# Reading a minibinder's interface with a DUF6884 protein

The starting design is a 70-residue minibinder that lays two helices against a DUF6884 domain-containing protein from Thermoactinomyces. All structures and binding changes here are computed predictions, not experimental observations.

Target sequence: MKIAFVSCSKMKREIRCPACEMFTSALFRKAFSYCKDHYDQVYILSAHYGLLHEKQMIAPFDRAMRQLSASQRRDWAVRVHIQLLDQLRKQSIAWEEIELVAFYAGEDYRTFLIELFPETIPVVVPLAGLPIGKQLRFFKEQGY

Starting binder: MKPMSKKEIKKMKKELDELEELVVKFGEKIFEEDGSENSEEAYKLYKKLIREYQKLAKRLEKAEREQKKQ

Folding the sequences together gives this model.
């Protein structure tokens, strides 16, 4: 089983809707669509909500990860990890079933979260170090 | 190593459930106390706690797999 994490965008709808429909930036839409096709599970990372399932109904919010201190990002990472534990437990998924985890999210989202995964699970950051324009080009070249 | 008995596996499952509850309760407390000066130390303790949880979960999975071969 392969799991992807996609960071949310600042651009949002103004009404309550499913998480996968809330974020309207081109980068988010391309990344989410790409991950839905290439991973077994996709979760959305939100500074406000933590870990979001794509169908989870949410209201719009204004919080961004860049506004959090290192201490707040650590606390946030713990929250996300607990939310993931709950998701895996609800689905009866053991850690041994996870072949890899991938982050389509900036350093502010992933730095402290990566440390909470078992060392036996490979962690990849496929677009690490790429500026936004090159990330968009990657997805466009893949047909997204 | 000898396979674990059904009684030993049942005890280990209970220990894992108890440890999971502790992980969740501690993590929730860390987030609720967001921005405290103890945040870095709490995070380190959380990492240590989840390592113990993950180690126990792996041992249980292995023991259950070996029991099915009896």

The binder's second helix supplies most contacts. Its Y43, Y46 and I50 cover a largely hydrophobic target patch formed by V78, H81, F112 and L116, while its K47 pairs with target E115. The first helix and connecting loop lie along target D75, R79, I82 and R89.

Each mutant is compared with the template, the best design so far. Mutations always refer to the binder.

## D34P

Problem: What does D34P do in the loop between the helices?

Solution: Predicted binding is weaker, and the template stays. Binder D34 sits near target D75, so removing its charge might seem helpful, but the mutant cannot be placed reliably. Proline's rigid backbone may distort the loop where binder G35 hydrogen-bonds to D75.

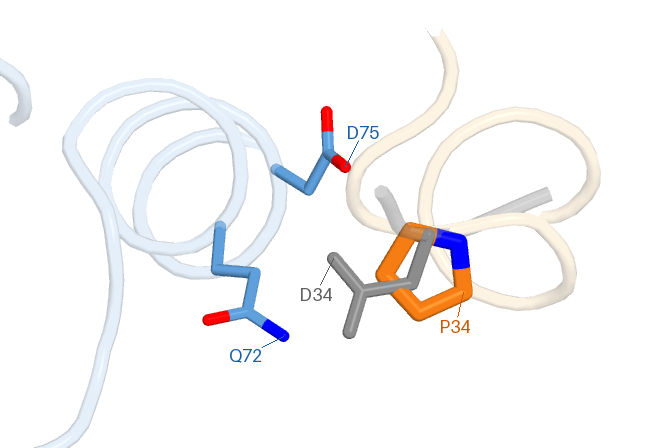
D34P near target Q72 and D75, with the old side chain gray, the new one orange and target residues blue. Throughout, dashed lines are the polar contacts of just the one model drawn; the description keeps to bonds found in a majority of the models.

## E40K and R51L

Problem: How do E40K and R51L fare together in the second helix?

Solution: The pair scores below the template and is dropped. Binder E40 rests against target R74, and binder R51 hydrogen-bonds to the backbone of target E115 and F117. The mutant's position is uncertain. Lysine could repel R74, and leucine's side chain cannot donate hydrogen bonds, so either may be responsible.

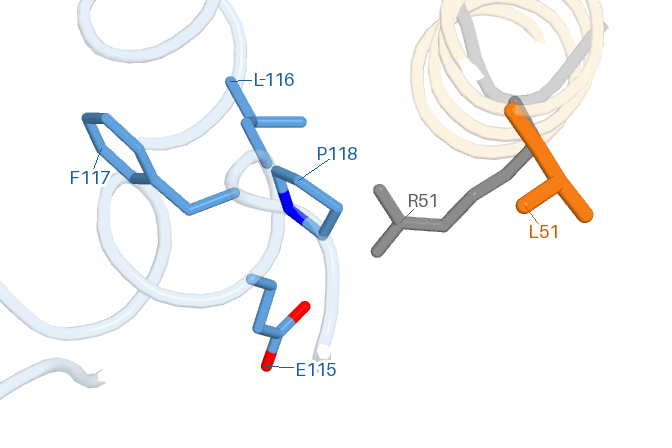
R51L beside target E115, L116, F117 and P118.

## Y43F

Problem: What follows when Y43F removes a hydroxyl from the second helix?

Solution: The mutation is computed to be favorable and joins the template. Tyrosine hydrogen-bonds to target E115 and the backbone of F112. Phenylalanine gives up those bonds but still nestles among target R74, V78, F112 and L116, and lies against E115. Perhaps the bonds do not repay the cost of taking a hydroxyl out of water.

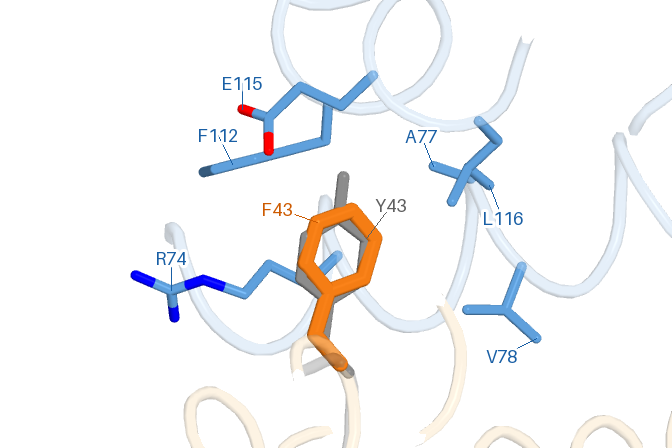
Y43F among target R74, A77, V78, F112, E115 and L116.

## G27F

Problem: How does the first helix respond to G27F?

Solution: The mutant is expected to be a weaker binder and is set aside. Like glycine, phenylalanine only grazes target V78 and I82. Binder I50 gains contact with target L85, but binder E20, I30 and F31 lose target R89, D75 and R79, respectively. The ring may nudge the helix out of position.

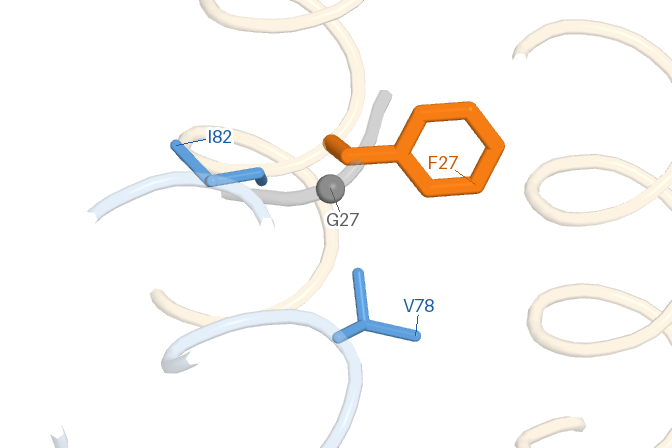
G27F facing target V78 and I82.

## Q54E and A57R

Problem: What do Q54E and A57R do farther along the second helix?

Solution: Predicted binding is stronger, and both are carried forward. Binder A57 scarcely reaches target E96, whereas arginine forms a salt bridge with it and leans on target W95. Binder E54 keeps glutamine's contact with target P118 but loses its hydrogen bond to the L116 backbone. Arginine's reach is a plausible explanation, though neither mutation is tested alone.

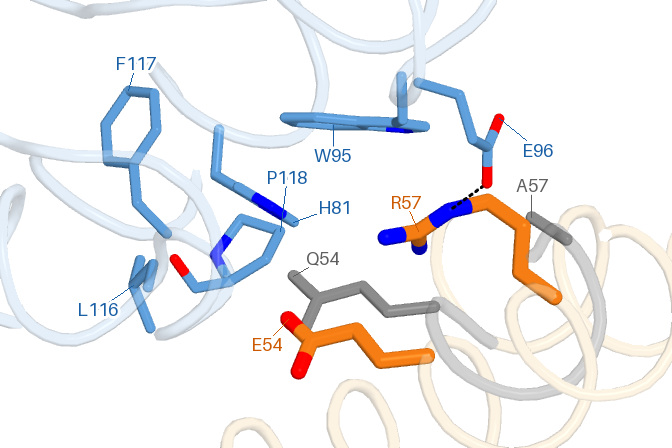
Q54E and A57R with target H81, W95, E96, L116, F117 and P118.

## E20Y

Problem: What is the effect of E20Y in the first helix?

Solution: The mutant scores level with the template, which stays. In this template, binder E20 only brushes target L85 and R89. Tyrosine settles against R89 and binder D17 forms a salt bridge to it, but binder I30 loses target V78. Such gains and losses may cancel.

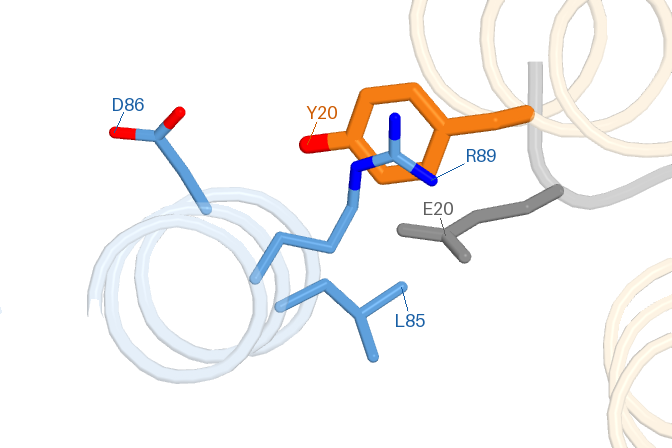
E20Y near target L85, D86 and R89.

## R51I and Y53M

Problem: How do R51I and Y53M affect the second helix?

Solution: Together they are computed to be unfavorable, so neither is kept. Isoleucine forfeits arginine's hydrogen bonds to the target backbone at E115 and F117, and methionine loses tyrosine's faint touch on target W95. Neither makes a lasting contact, and binder R57 loses its salt bridge to target E96. The missing polar bonds may explain the decline.

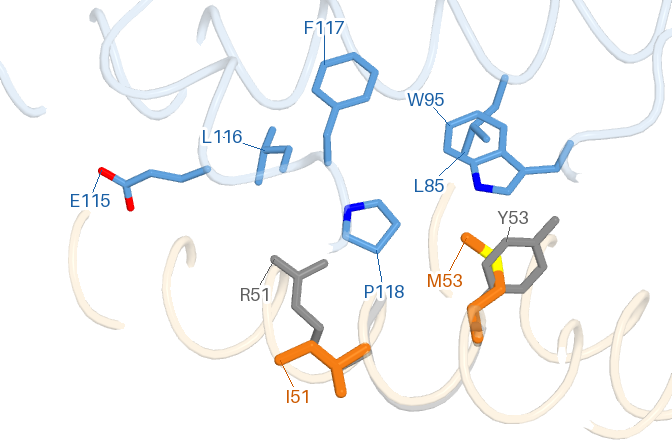
R51I and Y53M with target L85, W95, E115, L116, F117 and P118.

## I30V

Problem: What happens when I30V shortens a side chain in the first helix?

Solution: Predicted binding is much weaker, and isoleucine stays. Both side chains touch target D75 and V78. Elsewhere, binder S39 loses its bond to the target S71 backbone, and binder I50 loses target L116. Valine may fill the space less well, but the contacts do not fully explain so large a drop.

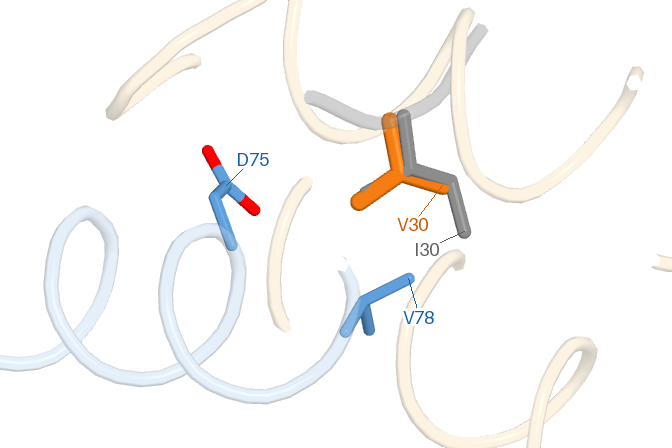
I30V against target D75 and V78.

## G27D

Problem: How does G27D fare in the first helix?

Solution: It scores far below the template and is discarded. Glycine lies close to hydrophobic target V78 and I82, and with aspartate no dependable binding arrangement emerges. Together with G27F, this suggests little room for a side chain, with a buried charge costing more still.

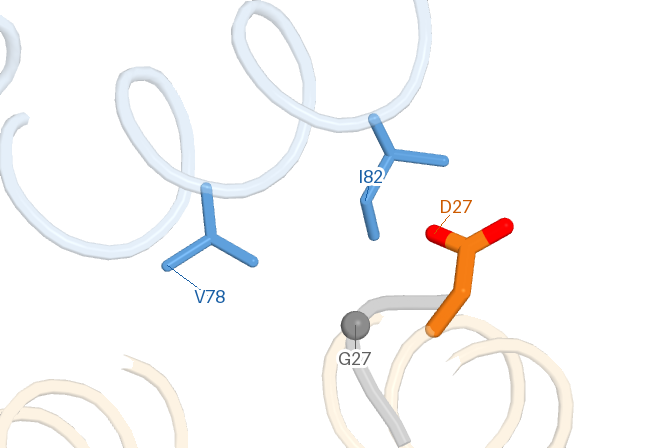
G27D facing target V78 and I82.

## E61Y

Problem: What does E61Y do late in the second helix?

Solution: The mutant is expected to be a stronger binder and becomes the template. Binder E61 lies against target E96, another acid. Tyrosine keeps that contact and adds target A94, probably easing repulsion while covering more surface.

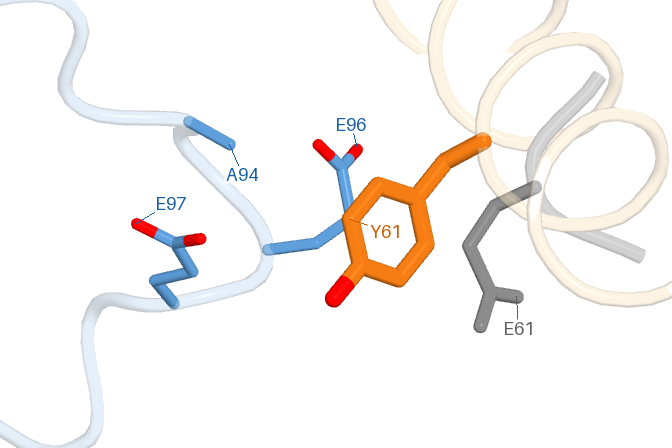
E61Y beside target A94, E96 and E97.

## E20Y with Y61 in place

Problem: How does E20Y compare on the current template?

Solution: Predicted binding is essentially unchanged, so E20 stays. Here the glutamate forms a salt bridge with target R89, which tyrosine replaces with close packing. Some second-helix contacts also lapse, yet arginine seems to suit an acid or a ring about equally.

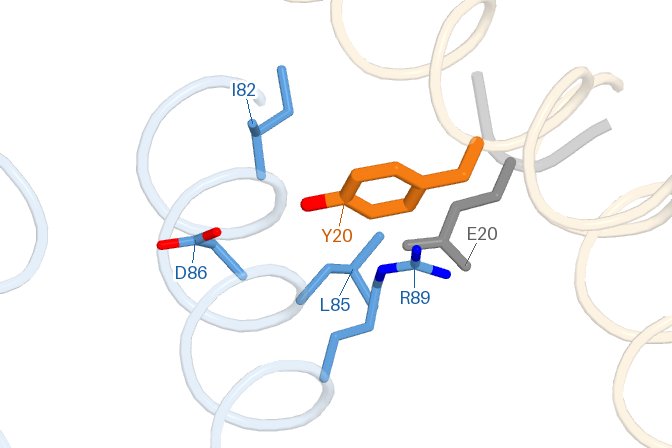
E20Y near target I82, L85, D86 and R89.

## E15K and E20Y

Problem: What comes of pairing E15K with E20Y in the first helix?

Solution: The pair is computed to be neutral and is not adopted. Binder position 15 has no persistent target contact with either charge. Binder Y20 trades the salt bridge for packing against target L85 and R89, again without a net benefit.

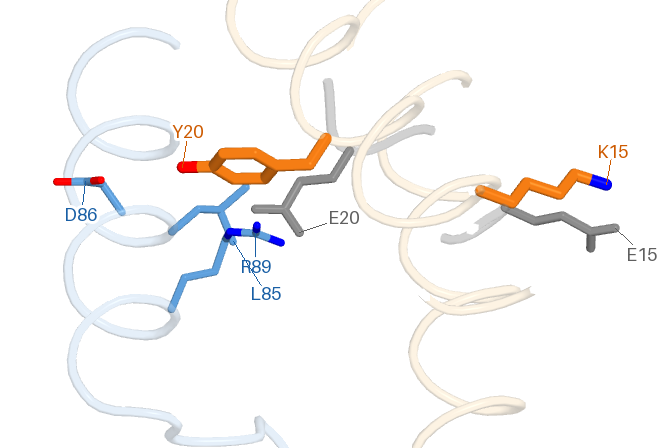
The E15K and E20Y mutant near target L85, D86 and R89.

## S39H and E54F

Problem: How do S39H and E54F fare in the second helix?

Solution: This mutant scores below the template, which is retained. Binder S39 hydrogen-bonds to target R74 and the S71 backbone. Histidine bonds to target D75 instead, while binder G35 loses its own bond there. Binder F54 keeps target P118 and adds W95. Histidine may crowd the loop, but the two effects cannot be separated.

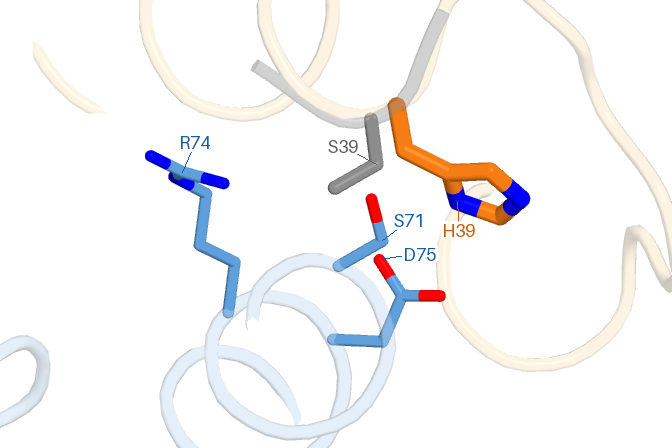
S39H beside target S71, R74 and D75.

## K2R

Problem: What does K2R do near the binder's N-terminus?

Solution: Predicted binding stays about the same, and lysine remains. Neither side chain holds a target contact, and the positive charge is conserved.

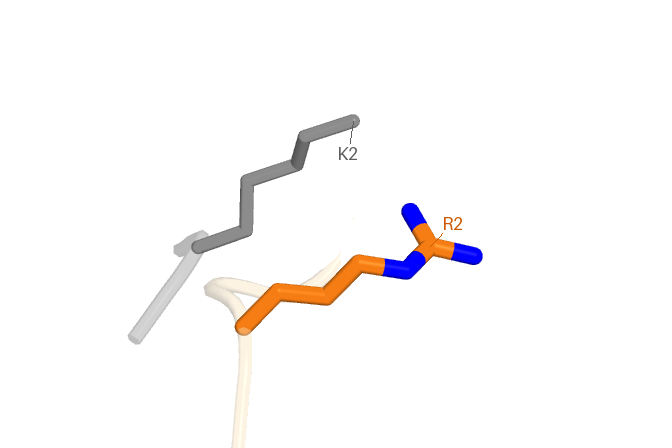
K2R, with no target residue close enough to draw.

## F43L and Y53R

Problem: What follows from F43L and Y53R in the second helix?

Solution: The mutant is expected to be a far weaker binder and is dropped. Binder F43 fills the patch around target V78, F112 and L116, while binder Y53 skims target L85 and W95. The new complex is too uncertain to interpret. Leucine may underfill the patch, or arginine may suit its hydrophobic neighbors poorly.

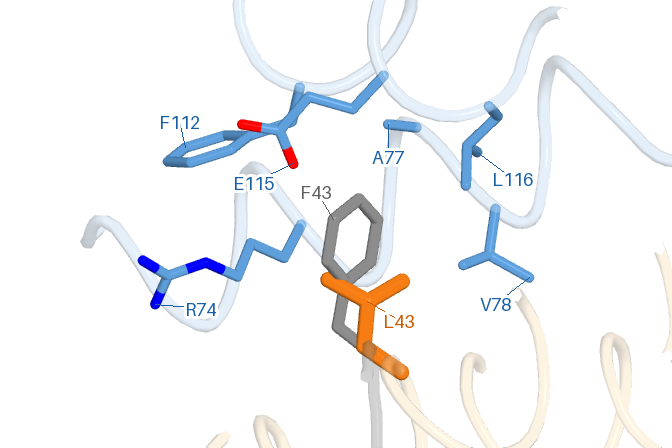
F43L among target R74, A77, V78, F112, E115 and L116.

## S5T

Problem: What is the effect of S5T just before the first helix?

Solution: It scores on a par with the template and is left out. Neither serine nor threonine engages the target consistently, so the extra methyl probably matters little.

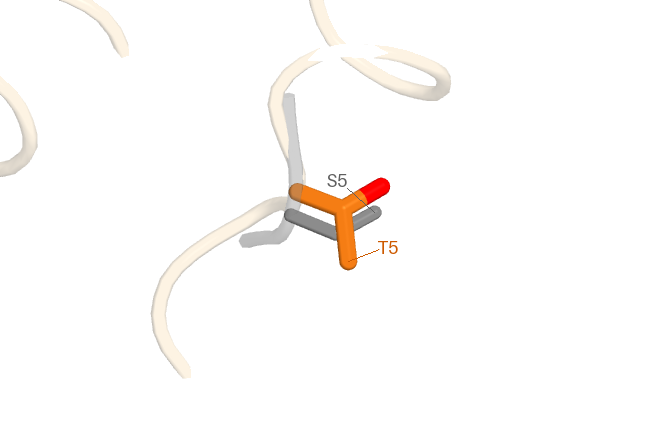
S5T, with no target residue within drawing range.

## Y53F and R57F

Problem: How do Y53F and R57F fare together in the second helix?

Solution: They are computed to be highly unfavorable, and the template stands. Binder Y53 lightly touches target L85 and W95, and binder R57 pairs with target E96. The mutant finds no convincing placement. Phenylalanine cannot form that salt bridge, a likely cost, though losing the Y53 hydroxyl may also matter.

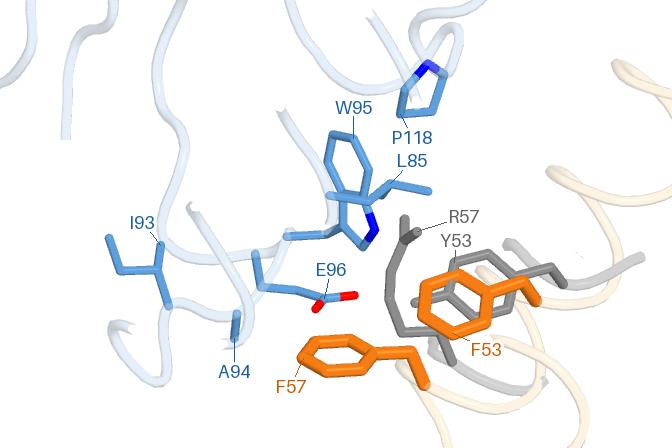
Y53F and R57F with target L85, I93, A94, W95, E96 and P118.

## E28M and S36K

Problem: What do E28M in the first helix and S36K in the loop achieve?

Solution: Predicted binding hardly moves, so neither is kept. Methionine meets target I82 more fully than glutamate does. Lysine, like serine, just reaches target S71 but no longer brushes D75, which binder F31 also loses. These shifts may offset each other.

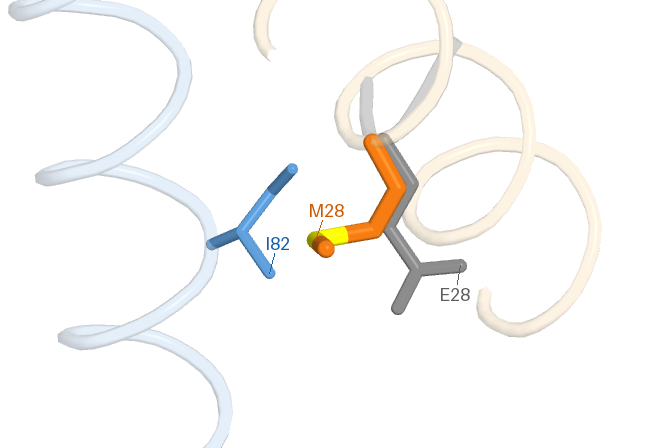
E28M beside target I82.

## The best design

The best design carries Y43F, Q54E, A57R and E61Y. Its predicted binding is much stronger than the starting design's, and its interface is modelled with confidence.

Final binder: MKPMSKKEIKKMKKELDELEELVVKFGEKIFEEDGSENSEEAFKLYKKLIREYEKLRKRLYKAEREQKKQ

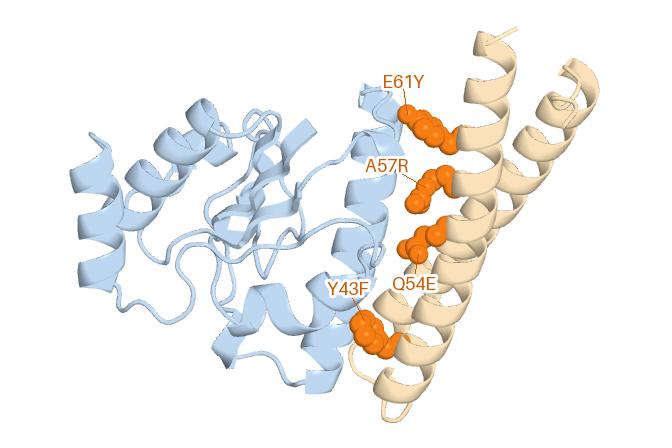
The final complex, with the target pale blue, the binder pale orange and the changed side chains as orange spheres.

## What this target wants

The predictions favor a hydrophobic center on the binder's second helix: phenylalanine over tyrosine at 43, with Y46 and I50 alongside, covering target V78, H81, F112 and L116. Around it, the best design keeps binder K47 paired with target E115, R51 bonded to the target backbone, and small, polar S39 against target S71 and R74.

Near target E96, they favor tyrosine over an acid at binder position 61, and arginine at 57, introduced together with E54. In the first helix, they favor isoleucine at 30 and glycine at 27, while position 20 accepts glutamate or tyrosine.

They disfavor bulk or negative charge at binder position 27, valine at 30 and proline at 34. Replacing F43, R51, Y53 or R57, or introducing K40, H39 or F54, also looks risky, though that evidence comes only from paired mutations. Conservative changes near the N-terminus offer no predicted gain.